Designing a minibinder against an Edaphobacter ubiquitin-conjugating enzyme

The target is a ubiquitin-conjugating enzyme from Edaphobacter, or possibly one domain of it: MNLRNRRIDTEWQLLAALADANRMTFAAITRSEDEFRIDMRESPAWVGGRQERKIETAHMLRYVYPRYYPSLPLEGYFVRPIFHVNVDLTTGFVCLWQNYRPAQTIVDAILITRAIMAGKVANLDAAHRMQQDAALECEESPALPMMPLMLPPACRPLLSQRHTGRRRLTSELDPQVPRENKCAISNPE

The starting design is a 66-residue minibinder: MTVEEELVELVEKNLDMIESKLKKEDKIYHYEFKIGDVSFLAQWRDDSDVIKITIEKDGKFYFLEF

Folding the sequences together gives this model.
Amino acid sequence: MNLRNRRIDTEWQLLAALADANRMTFAAITRSEDEFRIDMRESPAWVGGRQERKIETAHMLRYVYPRYYPSLPLEGYFVRPIFHVNVDLTTGFVCLWQNYRPAQTIVDAILITRAIMAGKVANLDAAHRMQQDAALECEESPALPMMPLMLPPACRPLLSQRHTGRRRLTSELDPQVPRENKCAISNPE
Amino acid sequence: MTVEEELVELVEKNLDMIESKLKKEDKIYHYEFKIGDVSFLAQWRDDSDVIKITIEKDGKFYFLEF
């Protein structure tokens, strides 16, 4: 089926438009099939450990589209993990999504990622805590100055509409759903 | 009638067929189909009370839930 691949192509066009509008932030974007890489600059985040951390402003991000995208969300990774409660130290996985909807795009993922980098959002629920040392420091660290991105009209959020006209499927199907994303942040700015 | 209203009606006409054709693949129930030049991907997760429909028409994507 090519609907997935055509949607991913649309995602790339959104990223390209966002990057073109924000050239100081996006030093480079590249695509290899179902993975987008972003060389993000002028974007402060804490790196290191609890005792010795520093602010770095250049970060390489990976956004990976899973096999069942868009039923499952795209995944975000820091090539070098940042110091934040919602980022996995081993893999760089960033927990982006809460109540994921297929209408959410790479632009939403980037906005959430930047809110996480700035320390403006954190989900401290146990299922979402990927770094315990960062959880201990979360309340003590001030938010970092993160410049808002300029959003071209094409990059504005898409909306899903709920339409109820039929009864829903229940109970007889095998209820196994893999959890591809362990946690998400609900209110990126 | 808007494009979105047309697509809602088209899904509603076919909703029983969609529900009957959902197939489990790697723990996700889904069914992909076309009506004319419009492409549909119906998705249902067993922890959800809705079927999510992703639609492509004329190079644009639409997102409905039923």

The site combines the target's N-terminal helix (Leu3, Arg6, Arg7), its loops around Tyr68 and Pro102, and a C-terminal stretch around Arg162. The starting binder meets this arginine-rich surface with its strands, loops and first helix. All structures and binding verdicts here come from computation, not experiment. Each candidate adds binder mutations to the running best and is compared with it.

1. Q: How does the starting design respond to p.Glu12Val and p.Asp49Asn? A: Computed binding goes down. The binder's helical Glu12 has no steady partner, while its loop residue Asp49 forms a salt bridge with target Arg162. Asparagine keeps the shape but removes the charge. That may matter, but the candidate cannot be placed reliably, so the cause stays open.

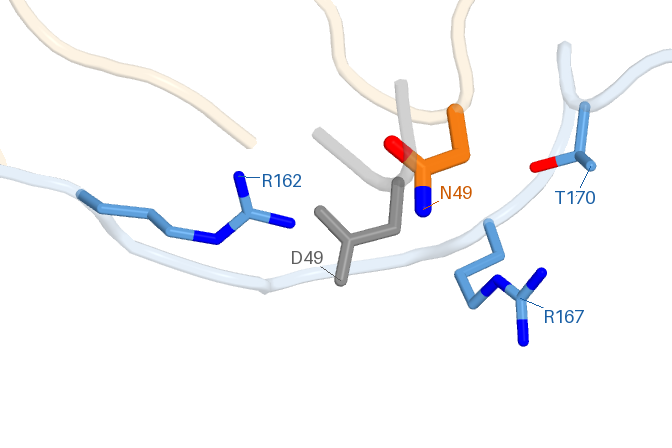
The p.Asp49Asn site, with the old side chain gray, the new one orange, and target Arg162, Arg167 and Thr170 blue. These views use one predicted model apiece and draw its polar contacts as dashes; some don't hold up in repeat predictions, and the text doesn't count them.

2. Q: What follows from p.Asp26Trp and p.Asp49Tyr, both in loops? A: The candidate is a poorer predicted binder. Binder Asp26 pairs with target Arg67 and hydrogen-bonds to target Tyr68, and binder Asp49 pairs with target Arg162. Bulky neutral rings can make neither salt bridge, a plausible cost, although the new pose is too uncertain to interpret.

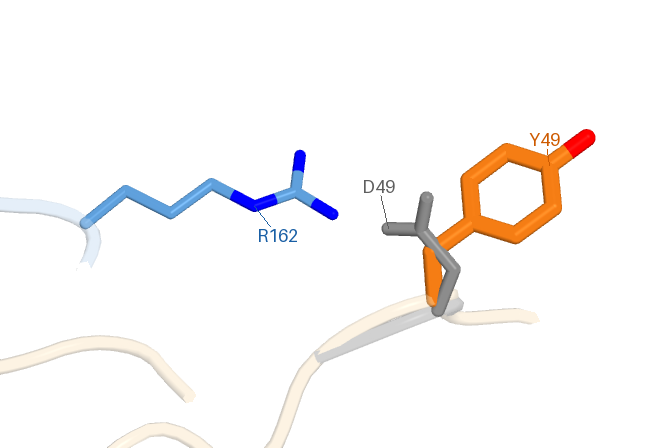
The p.Asp49Tyr variant laid onto the earlier pose, beside target Arg162.

3. Q: How do p.Glu12Asp, p.Glu19Lys, p.Val50Ile and p.Glu56Leu fare together? A: Computed binding is about level, and the running best stays. On binder strand 3, Leu56 rests against target Leu3 and Arg6 but gives up glutamate's salt bridge to that arginine. The pose shifts, and binder Asp12 pairs with target Arg168, perhaps offsetting the loss. Binder Lys19 and Ile50 make little or no contact.

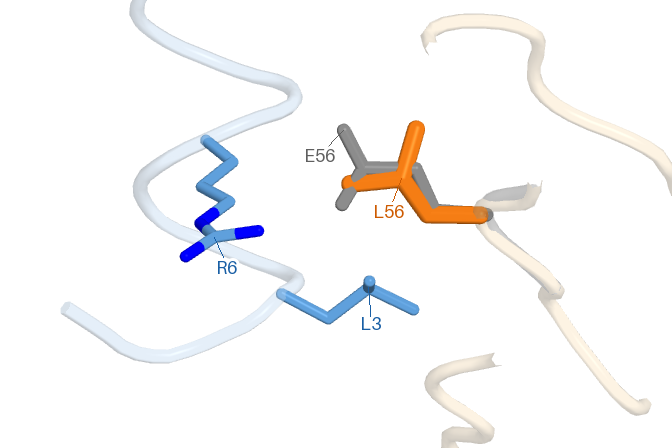
The p.Glu56Leu site with target Leu3 and Arg6, the old binder laid onto the new pose.

4. Q: What do p.Lys52Asn and p.Phe63His do? A: The modelled interface improves greatly, giving a new running best. On binder strand 4, His63 keeps phenylalanine's contacts with target Pro102 and Ala103, reaches target Pro70 and hydrogen-bonds to target Arg7. A smaller, polar ring may suit this partly polar patch. On strand 3, binder Asn52 stays against target Pro102 but lacks lysine's hydrogen bond to the target's Tyr100 backbone. Neither mutation can be credited alone. Binder Asp49 also loses its salt bridge, which suggests that pairing is dispensable.

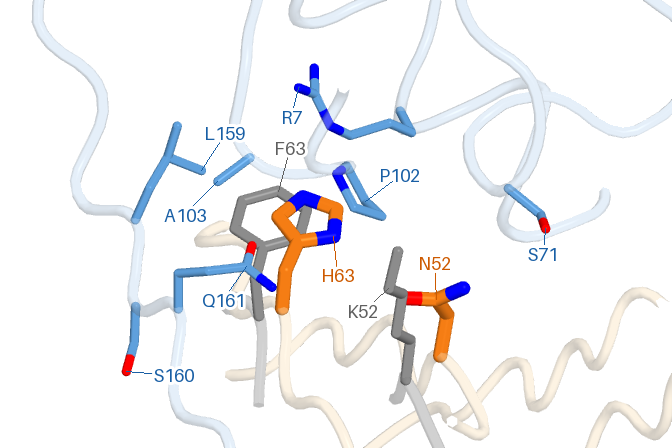
The p.Phe63His and p.Lys52Asn sites among target Arg7, Ser71, Pro102 and Ala103.

5. Q: Where do p.Glu19Lys, p.Trp44Arg, p.Asp46Glu and p.His63Phe lead? A: This candidate is inferior by the score. Binder Phe63 still lies against target Arg7 but lacks histidine's hydrogen bond to it and no longer reaches target Pro70. In the shifted pose, binder positions 19 and 44 both let go of target Leu169, while position 46 remains without a partner. Any of these losses could contribute.

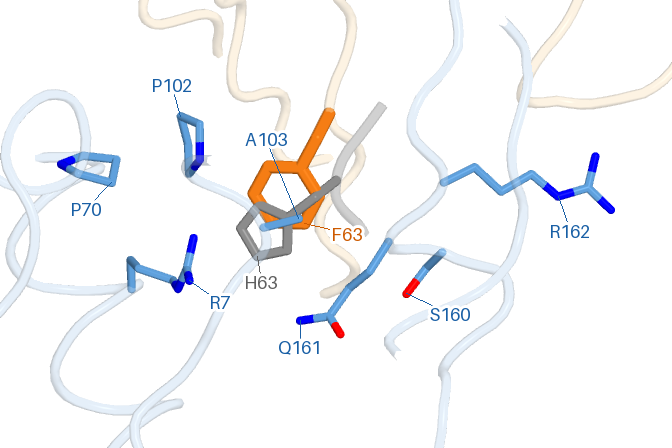
The p.His63Phe site with target Arg7, Pro70, Pro102 and Ala103.

6. Q: What is the effect of p.His30Glu and p.Phe66Tyr? A: Computed binding goes up, and both are carried forward. On binder strand 1, His30 has no steady contact, whereas Glu30 forms a salt bridge with target Arg67 and leans on target Tyr68. It takes over that arginine from binder Glu25 and Asp26, so the strand may be a better platform for an acid. At the binder's C-terminus, position 66 trades target Thr164 for His163 and Arg166, which may also help. Binder Gln43 gains a hydrogen bond to the target's Tyr69 backbone.

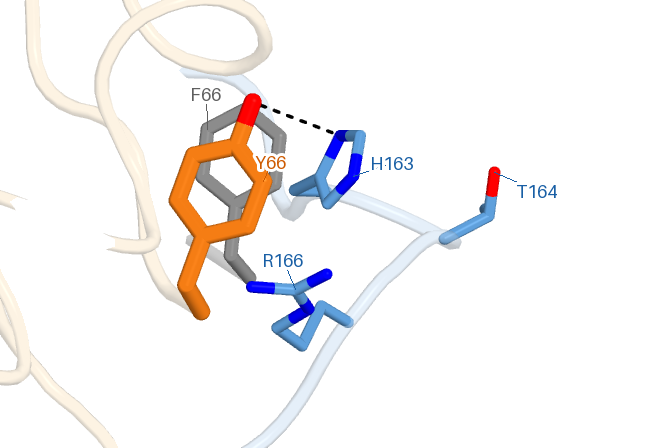
The p.Phe66Tyr site with target His163, Thr164 and Arg166.

7. Q: How does a candidate with p.His63Phe and p.Glu65Lys compare? A: It is expected to be a weaker binder. Reversing the charge at binder position 65 removes a salt bridge with target Arg162, and binder Phe63 again lacks the contact with target Pro70. Strand 4 changes its backbone hydrogen-bond partners as the pose shifts. Both returns to phenylalanine point toward a preference for histidine, though neither isolates it.

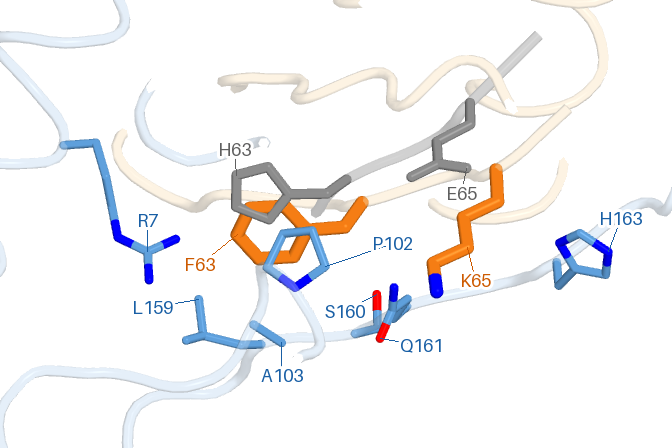
The p.His63Phe and p.Glu65Lys sites with target Arg7, Pro102, Gln161 and His163.

8. Q: What happens with p.Lys23Leu and p.Phe40Ile? A: The modelled interface holds roughly steady, and the running best is unchanged. The binder's loop residue Lys23 only grazes target Leu173, and leucine there finds no lasting partner. On binder strand 2, either side chain at position 40 merely brushes target Leu3. Both positions seem peripheral.

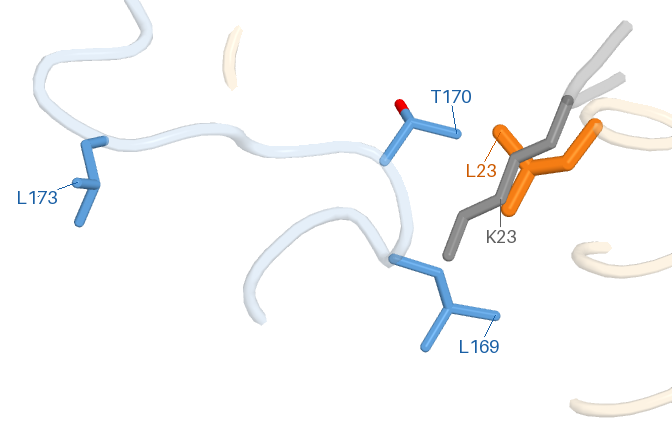
The p.Lys23Leu site with target Leu169, Thr170 and Leu173.

9. Q: What comes of p.Glu12Asn, p.Glu32Ala, p.Glu56Tyr and p.Phe61Gln? A: Computed binding goes down sharply. In the running best, binder Glu32, Glu56 and Phe61 all touch target Leu3. Glu56 also pairs with target Arg6, and Phe61 lies against target Arg6 and Arg7. Removing these acids and the phenyl ring together probably undoes the grip on the target helix, but no dependable pose emerges to show it.

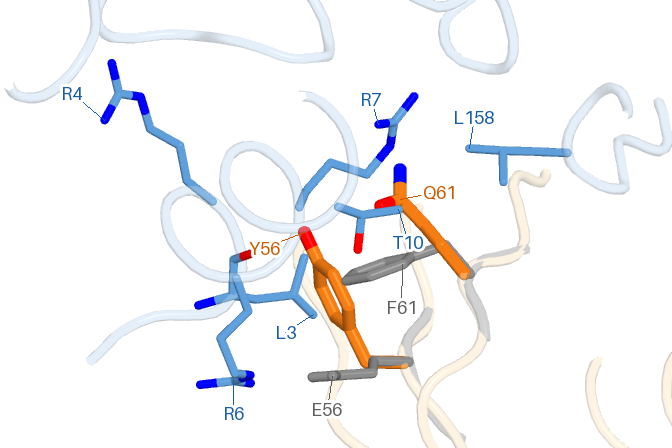
The p.Phe61Gln and p.Glu56Tyr mutations laid onto the earlier pose, near target Leu3, Arg6, Arg7 and Thr10.

10. Q: How do p.Glu30Trp and p.Glu32Val, both on strand 1, play out? A: The result is a far poorer predicted binder. Binder Trp30 touches target Arg4, Arg67 and Tyr68 in a shifted pose but cannot form a salt bridge. Binder Val32 loses glutamate's contacts with target Asn2 and Leu3, including a hydrogen bond to the latter's backbone. Hydrophobic surface appears a poor substitute for these polar pairings.

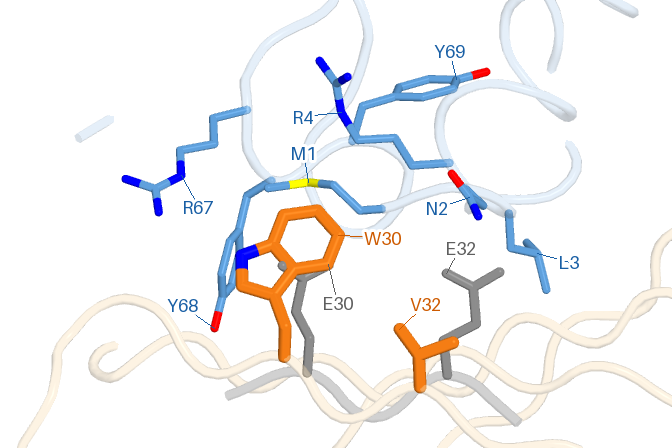
The p.Glu30Trp and p.Glu32Val sites with target Asn2, Leu3, Arg4, Arg67 and Tyr68.

11. Q: What do p.Glu19Lys, p.Lys23Leu, p.Trp44Arg and p.Glu65Asp produce? A: The candidate is superior by the score and becomes the running best. Binder positions 19 and 65 lose salt bridges with target Arg166 and Arg162 respectively, and position 44 leaves target Asp174. Of the new side chains, only Asp65 even brushes the target, at Pro102. These contacts do not explain the gain, though the accompanying shift in pose might.

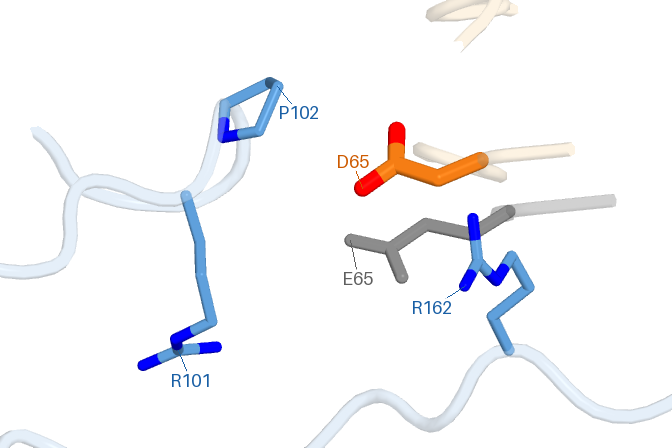
The p.Glu65Asp site with target Arg101, Pro102 and Arg162.

12. Q: What is the verdict on p.Tyr29Asp with p.Glu56Leu? A: The modelled interface deteriorates. The binder's loop residue Tyr29 rests on target Tyr68, a contact the short aspartate does not keep. Binder Leu56 retains target Leu3 but loses target Arg6, salt bridge included. New contacts between binder Ile28 and target Tyr68 apparently cannot compensate. Since p.Glu56Leu also appears in the neutral candidate 3, its cost may depend on context.

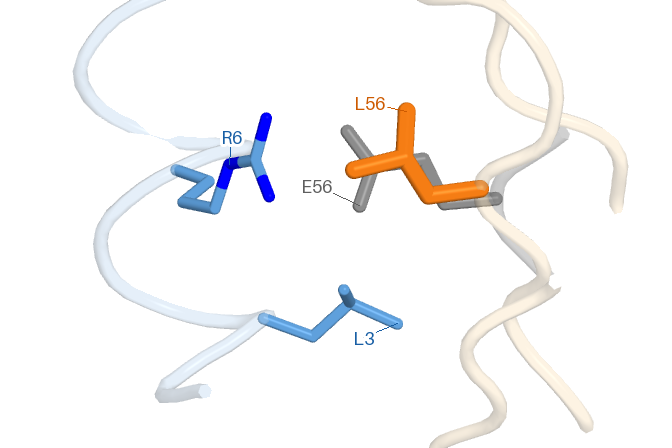
The p.Glu56Leu site beside target Leu3 and Arg6.

13. Q: How does the running best respond to p.Glu30Gln and p.Leu41Phe? A: It is expected to become a much weaker binder. Binder Gln30 is about glutamate's size but uncharged, and it loses both target Arg67 and Tyr68. On strand 2, binder Phe41 keeps target Leu3 and Arg4 and adds target Pro70, yet the pose moves and binder Tyr29 leaves target Tyr68. The missing charge, the added bulk or both could be responsible.

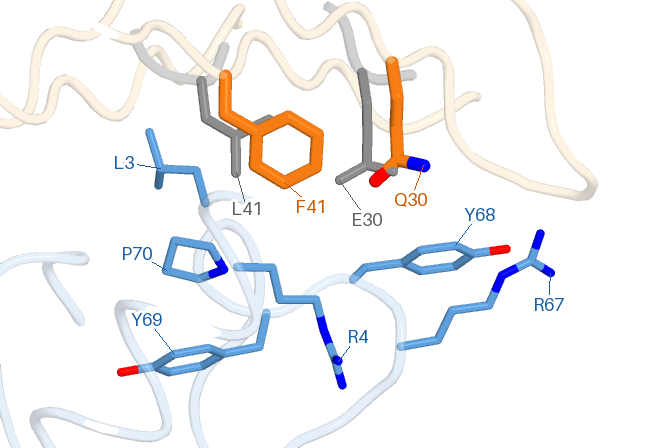
The p.Leu41Phe and p.Glu30Gln sites with target Leu3, Arg4, Arg67, Tyr68 and Pro70.

14. Q: What results from p.Leu41Phe, p.Gln43Glu, p.Leu64Ile and p.Asp65Tyr? A: Computed binding goes down steeply, and no trustworthy pose remains. In the running best, binder Gln43 hydrogen-bonds to the target backbone at Tyr68, Tyr69 and Ser71. Glutamate lacks the amide's hydrogen-bond donor, which may break that network. Crowding from the new rings, or disturbing binder Leu64's contact with target Arg162, could also contribute.

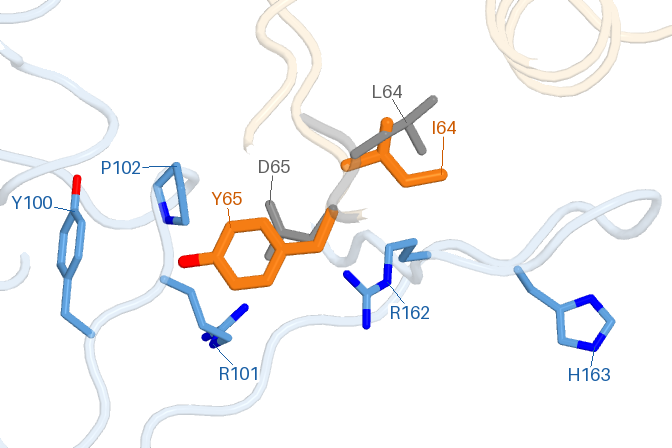
The p.Asp65Tyr and p.Leu64Ile mutations laid onto the earlier pose, near target Arg101, Pro102, Arg162 and His163.

15. Q: How do p.Tyr29Trp, p.Glu32Arg, p.Glu56Ala and p.Leu64Ala fare? A: By the score, this candidate is far inferior. The alanines remove most of the side chains that meet target Leu3, Arg6 and Arg162, and binder Arg32 would bring positive charge toward an already basic target helix. With the candidate's placement uncertain, these are only possible causes.

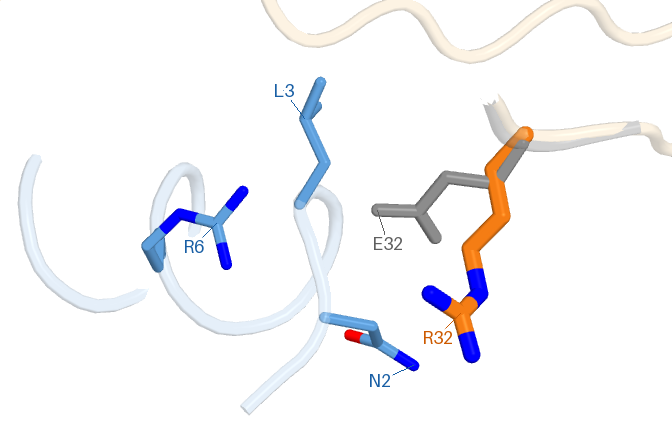
The p.Glu32Arg variant laid onto the earlier pose, beside target Asn2, Leu3 and Arg6.

16. Q: What follows from p.Glu9Lys, p.Tyr29Lys, p.Phe61Leu and p.His63Thr? A: The modelled interface deteriorates severely. In a shifted pose, binder Leu61 keeps target Arg6 and Arg7 but loses target Leu3 and Thr10, while binder Thr63 keeps target Ala103 but loses target Pro102. Binder Lys29 still touches target Tyr68, and position 9 has no steady contact either way. The two rings on strand 4 may span surfaces that smaller side chains cannot.

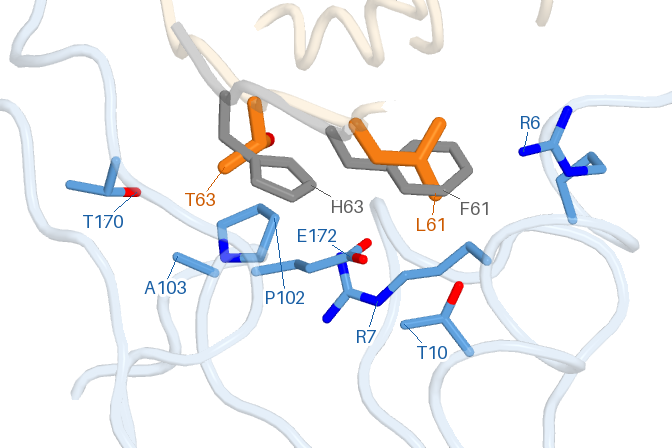
The p.Phe61Leu and p.His63Thr sites with target Arg6, Arg7, Thr10, Pro102 and Ala103.

The overall best is candidate 11, a far better predicted binder than the start. It carries p.Lys52Asn and p.Phe63His from candidate 4, p.His30Glu and p.Phe66Tyr from candidate 6, and its own p.Glu19Lys, p.Lys23Leu, p.Trp44Arg and p.Glu65Asp.

Its sequence is: MTVEEELVELVEKNLDMIKSKLLKEDKIYEYEFKIGDVSFLAQRRDDSDVINITIEKDGKFYHLDY

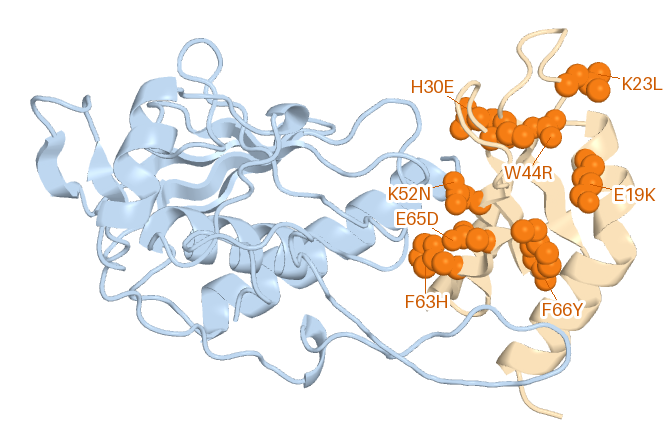
The whole final complex, with the target pale blue, the binder pale orange and side chains that differ from the start as orange spheres.

In this confidently modelled interface, the predictions favor a binder sheet that covers target Leu3 and offers acids to nearby arginines. Binder Leu41, Thr54 and aromatic Phe61 supply the packing. Binder Glu30 and Glu56 pair with target Arg67 and Arg6 respectively, and binder Glu32 hydrogen-bonds to the target's Leu3 backbone.

Along the target's loops, they favor polar rings and hydrogen-bond donors: binder Tyr29 against target Tyr68, binder His63 against target Pro102 and Ala103, and binder Gln43, Arg45 and Asn52 around target Ser71. Most contacts with the target's C-terminal stretch appear expendable.

Because the mutations come in groups, advice on single positions is inference. The predictions argue against removing the binder's acids at 30, 32 and, less clearly, 56, enlarging Leu41, charging Gln43, shrinking Phe61, or replacing Tyr29 or His63.